# Side-chain swaps in a nanobody against a RelE/StbE toxin

The target is a bacterial RelE/StbE replicon stabilization toxin: MSKDNTHKITWTNKAQKDLRKIPINNVKQILIKIDELEHPRNKWSKKIEKLAKHQYDYRMRVGNYRVMFDLNKTAKIVHIEKIGKRDGNTY

The starting nanobody binder, numbered sequentially along its chain, is: QVQLVESGGGLVQAEGSLRLSCLVSGDTFSNARMGWYRQAPGKQREFVARIEILNVKFYADSVRGRFTISKDNSKKTLYLQMGSLQPEDTAVYYCRLQGYGEYWGQGTQVTVSS

Co-folded model of the target and the binder:
């Protein structure tokens, strides 16, 4: 069934710990944008960039945050590896 | 293979309460993205509530403050506690799970009389 051919979203322990450090309003925005990753790659927006020479396959921008993830296309799994801020801070 | 079975619907008077349950069988439940949708006769199916990782919850504006979504990982059950029910809440309520595809339950009828 083609409509049901979506990606499963999974999370590493690291990514879950990252989410716990992020203010709830930003977590909600990140989770809303992760809906996009459930769709086939050809429907992903410009906010999602394939990375070359990097340990992660992709980066998705959500405000000041970056969601790093890998795609296993055969298994249809998006594996969220890490969530960090786009800009560093002094603390 | 994933199956969703809703229960808890019925007839209730306005201002009453109901608790819907959605039993999930099959694959993993714990970090699944799950929610409730409803469809009144002649209308499109609409979002009601969703629960995400870390128990982050989203609600439609029309139900915020009156409905509470929750889940019990040990029972693999998603809940919708509906309070202060009004006739406009009358609909078939559907459980939804997103994973290796999109899974829906058969629906449970909620009817709120005035």
């Amino acid at each position: 069934m083609s409509k049901d051919n979506t990606h499963k979203i999974t999370w590493t322990n690291k990514a879950q710990k990252d989410l716990r450090k992020i203010p709830i309003n930003n977590v909600k925005q990140i989770l809303i944008k992760i809906d996009e990753l459930e769709h086939p790659r050809n429907k992903w927006s410009k906010k999602i960039e394939k990375l070359a020479k990097h340990q992660y396959d992709y980066r998705m921008r959500v405000g000041n945050y970056r969601v790093m993830f890998d795609l296993n296309k055969t298994a249809k799994i998006v594996h969220i590896e890490k969530i960090g801020k786009r800009d560093g801070n002094t603390y | 293979q994933v199956q969703l079975v809703e229960s808890g619907g019925g007839l209730v008077q306005a201002e009453g309460s109901l608790r819907l349950s959605c039993l999930v069988s099959g694959d993993t439940f714990s970090n699944a993205r799950m929610g409730w949708y409803r469809q009144a006769p002649g209308k499109q199916r609409e979002f009601v509530a969703r629960i995400e990782i870390l128990n982050v919850k989203f609600y439609a504006d029309s139900v915020r403050g009156r409905f509470t979504i929750s889940k019990d990982n040990s029972k693999k059950t998603l809940y919708l506690q509906m309070g202060s029910l009004q006739p406009e809440d009358t609909a078939v309520y559907y459980c939804r799970l997103q994973g290796y595809g999109e899974y829906w339950g058969q629906g449970t009828q909620v009817t709120v009389s005035s």

All structures and binding outcomes here are computed, and none has been tested by experiment.

## Trial 1

With tyrosine in place of Ile53 and asparagine in place of Lys57, both in CDR2, the binder is predicted to bind far more weakly than the starting design, which remains the reference. Ile53 lies against the target's Trp11, Gln16 and Leu31, while Lys57 only grazes target Lys28. The variant has no reliable placement. Tyrosine may crowd a largely hydrophobic site, but either swap could be responsible.

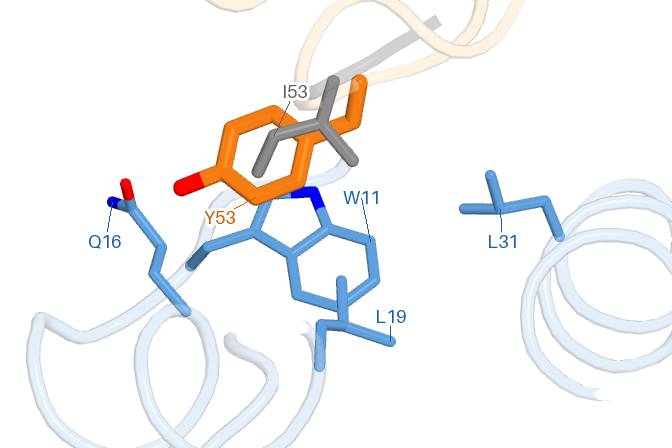
Tyrosine in place of Ile53, overlaid on the earlier pose near Trp11, Gln16, Leu19 and Leu31, with the old side chain gray, the new one orange and target residues blue. Dashes in these pictures mark polar contacts in a single prediction; the discussion ignores those that don't recur across predictions.

## Trial 2

Tyrosine in place of Lys57, on its own, is expected to hurt greatly. The model can no longer settle on a binding position, which the lysine's faint contact with target Lys28 does not explain. Position 57 evidently matters, so the loss in trial 1 cannot be assigned to position 53 alone.

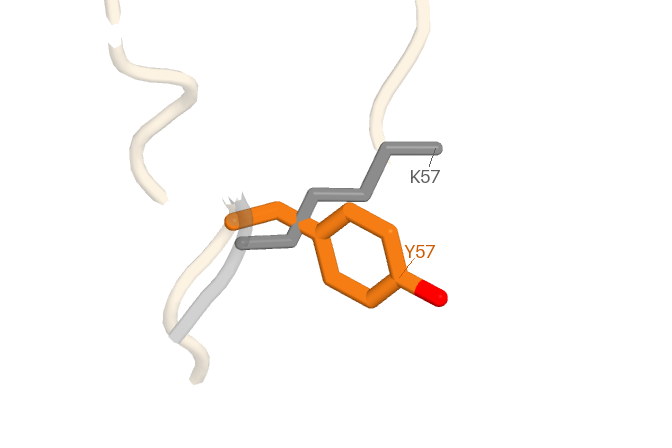
Tyrosine in place of Lys57, with no target residue near enough to draw.

## Trial 3

Tryptophan in place of Arg50, in CDR2, leaves predicted affinity about level, and the reference stands. Arginine forms a salt bridge with Asp35 on a target helix. Tryptophan instead rests against target Arg20, with the binder docked differently. The tie is therefore between different arrangements and does not show that tryptophan can do arginine's job.

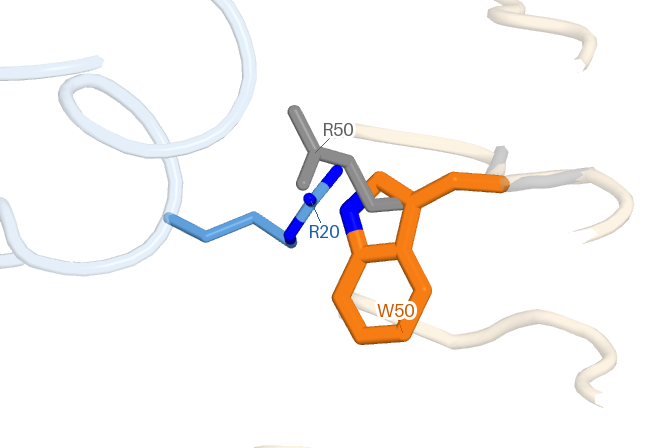
Tryptophan in place of Arg50 near target Arg20, with the old binder overlaid on the new pose.

## Trial 4

Predicted affinity falls sharply with methionine in place of both Leu54 in CDR2 and Gly101 in CDR3. Leu54 sits against the target's Leu19 and Arg20, and Gly101 just brushes its Asp4 and Thr6. No dependable complex emerges. Methionine may fit the helical surface less snugly than leucine, or losing glycine may restrict the shape of CDR3.

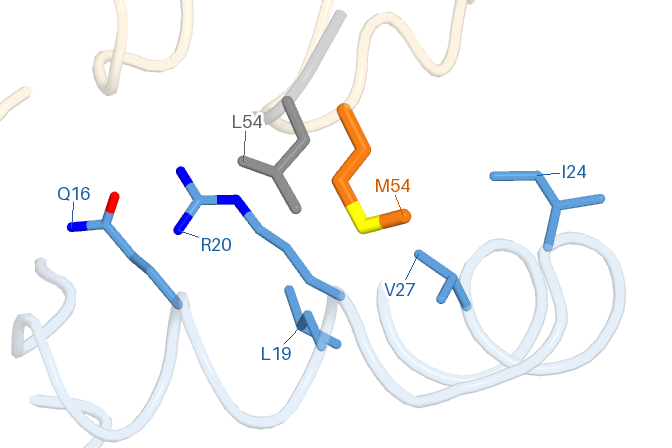
Methionine in place of Leu54, with target Gln16, Leu19, Arg20, Ile24 and Val27.

## Trial 5

Asparagine in place of Arg50 makes the binder less likely to bind, by the model. The salt bridge to target Asp35 is no longer possible, and the docking becomes uncertain. A short, neutral amide probably lacks the reach and charge to hold this arrangement together.

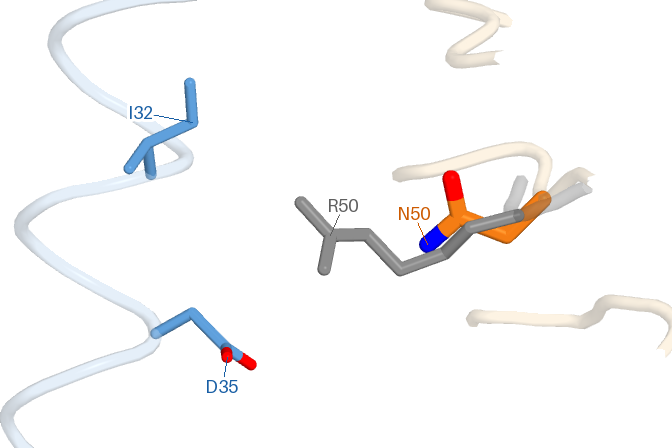
Asparagine in place of Arg50, with target Ile32 and Asp35.

## Trial 6

The modelled interface deteriorates severely with glycine in place of Arg33 in CDR1 and valine in place of Phe58 in CDR2. Arg33 forms salt bridges with target Asp35 and Glu38 and a hydrogen bond to the backbone of Leu31. Phe58 covers target Lys28, Leu31 and Ile32. The variant finds no convincing position, plausibly because it gives up both charge pairing and hydrophobic surface, though their shares are unknown.

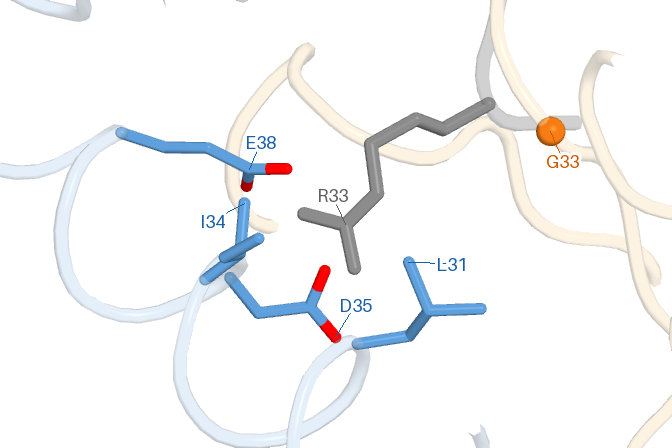
Glycine in place of Arg33, with target Leu31, Ile34, Asp35 and Glu38.

## Trial 7

Threonine in place of Glu52, in CDR2, is predicted to weaken binding greatly. Glu52 leans on target Leu31 but also puts a negative charge near target Asp35. Threonine removes that repulsion, yet the model cannot place the variant with confidence. Its short, branched side chain may leave too much space unfilled.

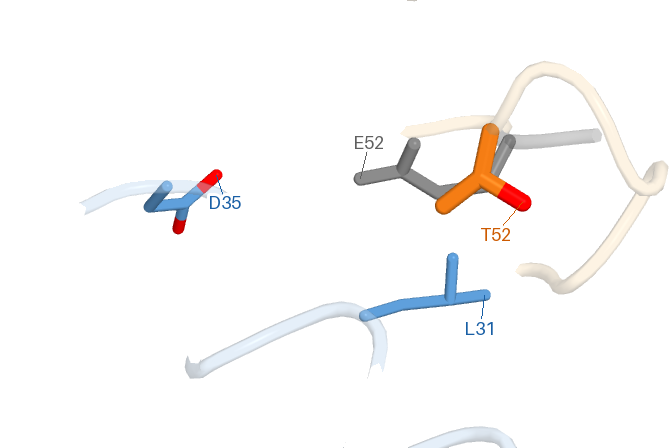
Threonine in place of Glu52, overlaid on the earlier pose near target Leu31 and Asp35.

## Trial 8

With valine in place of Ile53 and serine in place of Gly99 in CDR3, predicted affinity drops steeply and no trustworthy pose remains. Valine offers less hydrophobic surface to the target's Trp11, Gln16 and Leu31. Gly99 only skims target His7 and Lys8, but may allow a backbone shape that serine disfavors. Either small change could account for the loss.

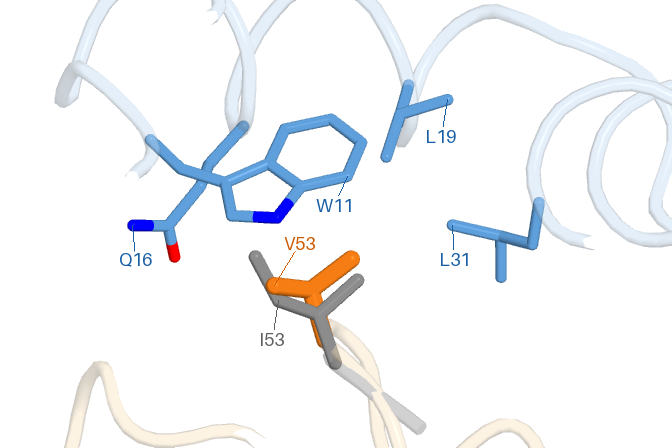
Valine in place of Ile53, with target Trp11, Gln16, Leu19 and Leu31.

## Trial 9

Lysine in place of Arg33, together with tryptophan in place of Tyr100 in CDR3, is predicted to tighten binding, and this variant becomes the reference. Lys33 keeps the salt bridges to target Asp35 and Glu38 without arginine's hydrogen bond to the Leu31 backbone. Trp100 lies on the same target strand residues as tyrosine, Lys8 and Ile77, while binder Gln98 loses contact with Glu38. The larger ring may cover the strands better, but the contacts do not show which swap helps.

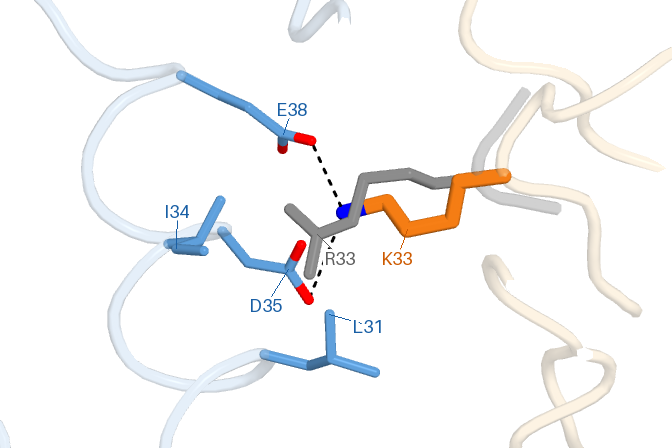
Lysine in place of Arg33, with target Leu31, Ile34, Asp35 and Glu38.

## Trial 10

Asparagine in place of Ile53 and tyrosine in place of Phe58 leave the binder far less likely to bind, by the model, with no well-defined pose. Ile53 meets target Trp11, Gln16 and Leu31, and in this reference Phe58 meets Lys28 and Ile32. Both swaps bring polar groups to largely nonpolar contacts, where shedding water may cost more than it returns.

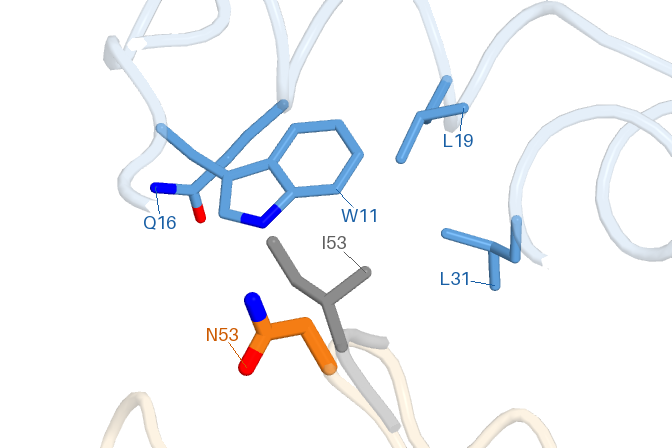
Asparagine in place of Ile53, overlaid on the earlier pose near target Trp11, Gln16, Leu19 and Leu31.

## Trial 11

Aspartate in place of Glu52, paired with phenylalanine in place of Leu54, is expected to hurt badly. The binder's position again becomes unreliable. Aspartate keeps the negative charge that sits near target Asp35 while shortening the side chain, and phenylalanine may be too bulky for leucine's spot against target Leu19 and Arg20. Neither effect is isolated.

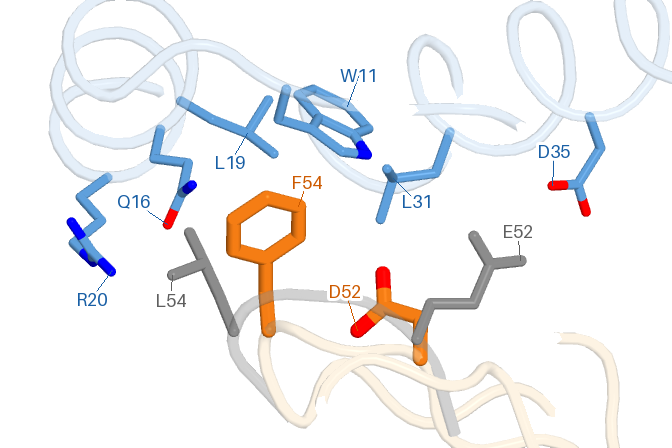
Aspartate in place of Glu52 and phenylalanine in place of Leu54, with target Trp11, Gln16, Leu19, Arg20, Leu31 and Asp35.

## Trial 12

The modelled interface improves with lysine in place of Arg96, in CDR3, and the swap joins the reference. Neither residue makes steady contact with the target, but nearby binder Gln98 regains its contact with target Glu38. The benefit is probably indirect, perhaps through the way CDR3 settles.

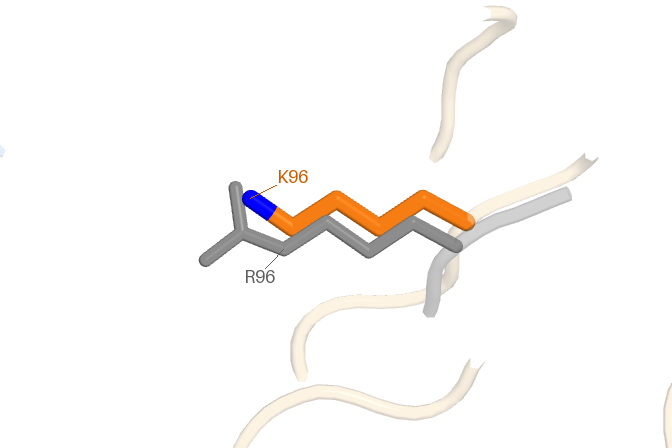
Lysine in place of Arg96, with no target residue close enough to show.

## Trial 13

With tyrosine in place of Arg50, the binder is predicted to bind much more weakly. The salt bridge to target Asp35 gives way to a glancing touch. As with asparagine and tryptophan, a neutral side chain does not reproduce arginine's interaction, and here no different pose appears to compensate.

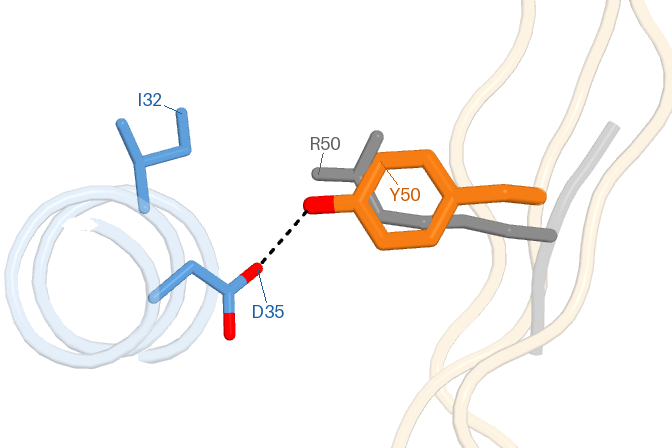
Tyrosine in place of Arg50, with target Ile32 and Asp35.

## Trial 14

Arginine in place of Gln98, in CDR3, makes no clear difference to predicted affinity and is not kept. Glutamine simply rests against target Glu38. Arginine retains that contact and adds a salt bridge to it, along with hydrogen bonds to target Thr6 and the backbone of His7. The cost of immobilizing and dehydrating a long, charged side chain may cancel these gains.

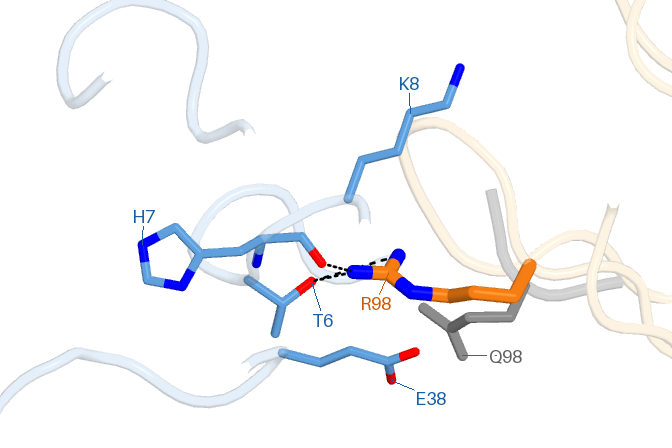
Arginine in place of Gln98, with target Thr6, His7, Lys8 and Glu38.

## Trial 15

Predicted affinity falls with phenylalanine in place of both Glu102 and Tyr103, at the end of CDR3. Glu102 has no steady target contact in the reference, whereas Phe102 reaches target Thr6. Position 103 loses its light touch on target Met1. These peripheral changes do not explain the decline, but they show that an added contact need not bring a benefit.

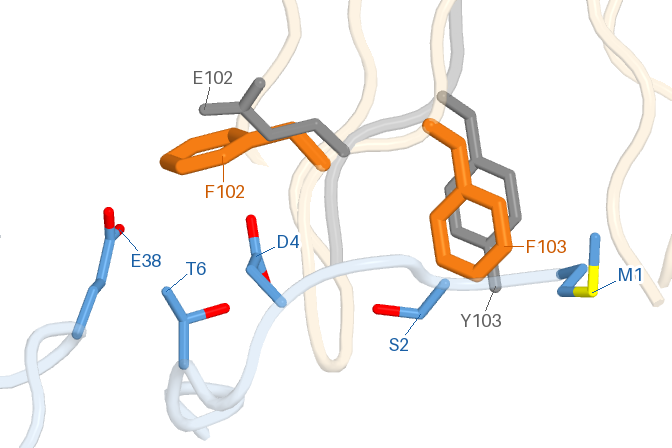
Phenylalanine in place of Glu102 and Tyr103, with target Met1, Ser2, Asp4, Thr6 and Glu38.

## Trial 16

With leucine in place of Met34 in CDR1 and tyrosine in place of Glu52, the binder is predicted to bind far more tightly, and both swaps enter the reference. Position 34 has no steady target contact before or after. Tyr52 keeps the contact with target Leu31 and, where glutamate faced Asp35 with a like charge, lies against it and forms a hydrogen bond.

Elsewhere, binder Trp100 gains hydrogen bonds to the backbone of target Ala75 and Lys76, while binder Arg50 loses its Asp35 salt bridge and Ile53 leaves target Leu31. Tyrosine plausibly removes the repulsion while filling space that threonine and aspartate cannot, although Leu34 may contribute from within the binder.

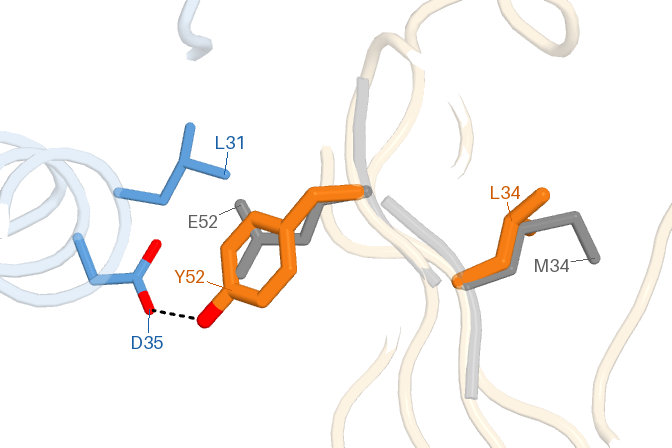
Tyrosine in place of Glu52 and leucine in place of Met34, with target Leu31 and Asp35.

## Trial 17

Lysine in place of Asn31 in CDR1 and alanine in place of Val56 in CDR2 are expected to do major harm, and the model loses any secure placement. Asn31 only just reaches target Gln16, while Val56 nestles among target Ile24, Lys28 and Leu31. Alanine could leave a hydrophobic gap, and lysine adds positive charge near an already basic surface. Their effects cannot be separated.

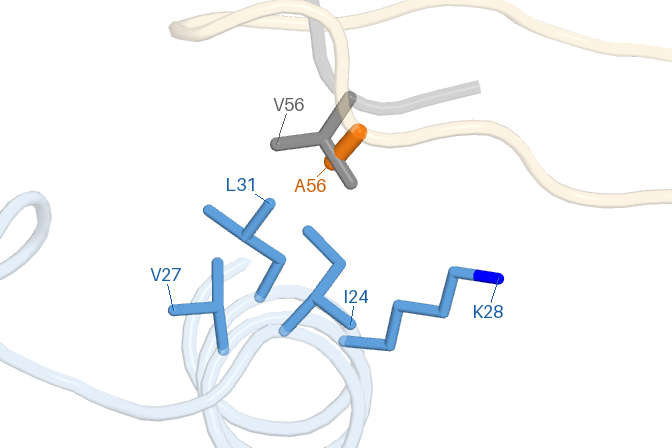
Alanine in place of Val56, with target Ile24, Val27, Lys28 and Leu31.

## The resulting design

The best design overall comes from trial 16 and carries Lys33, Leu34, Tyr52, Lys96 and Trp100. It has a confidently modelled interface and is predicted to bind far more tightly than the starting nanobody.

Its sequence is: QVQLVESGGGLVQAEGSLRLSCLVSGDTFSNAKLGWYRQAPGKQREFVARIYILNVKFYADSVRGRFTISKDNSKKTLYLQMGSLQPEDTAVYYCKLQGWGEYWGQGTQVTVSS

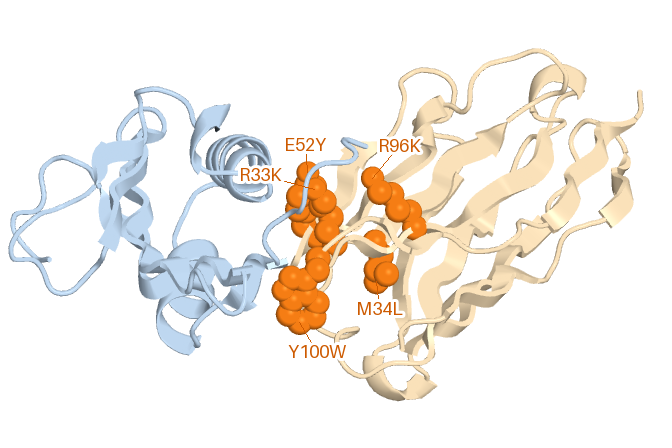
The whole final complex, with the target pale blue, the binder pale orange and side chains that differ from the start as orange spheres.

## What this target wants from a binder

Along the target's helices, the predictions favor closely fitting hydrophobic side chains from CDR2. Binder Ile53 meets Gln16 and the neighboring strand's Trp11, Leu54 meets Leu19 and Arg20, Val56 meets Ile24, Lys28 and Leu31, and Phe58 meets Lys28 and Ile32. Every variant that altered these binder positions fares much worse in the model, though each also carried another swap.

At the target's acidic Asp35 and Glu38, the predictions favor a positive side chain at binder position 33 and a large, neutral hydrogen-bond donor such as tyrosine at 52. Binder Gln98 also touches Glu38, with no clear gain from arginine. At position 100, the favored design has tryptophan, which covers target Lys8, Lys76 and Ile77 and hydrogen-bonds to the adjacent backbone. Lysine at 96 is preferred despite making no steady contact.

The predictions argue against a short or acidic residue at 52, and against resizing the CDR2 hydrophobic residues or making them polar. They also discourage replacing Lys57, or putting asparagine or tyrosine in place of Arg50, although Arg50 was varied only before Tyr52 arrived and its salt bridge was lost.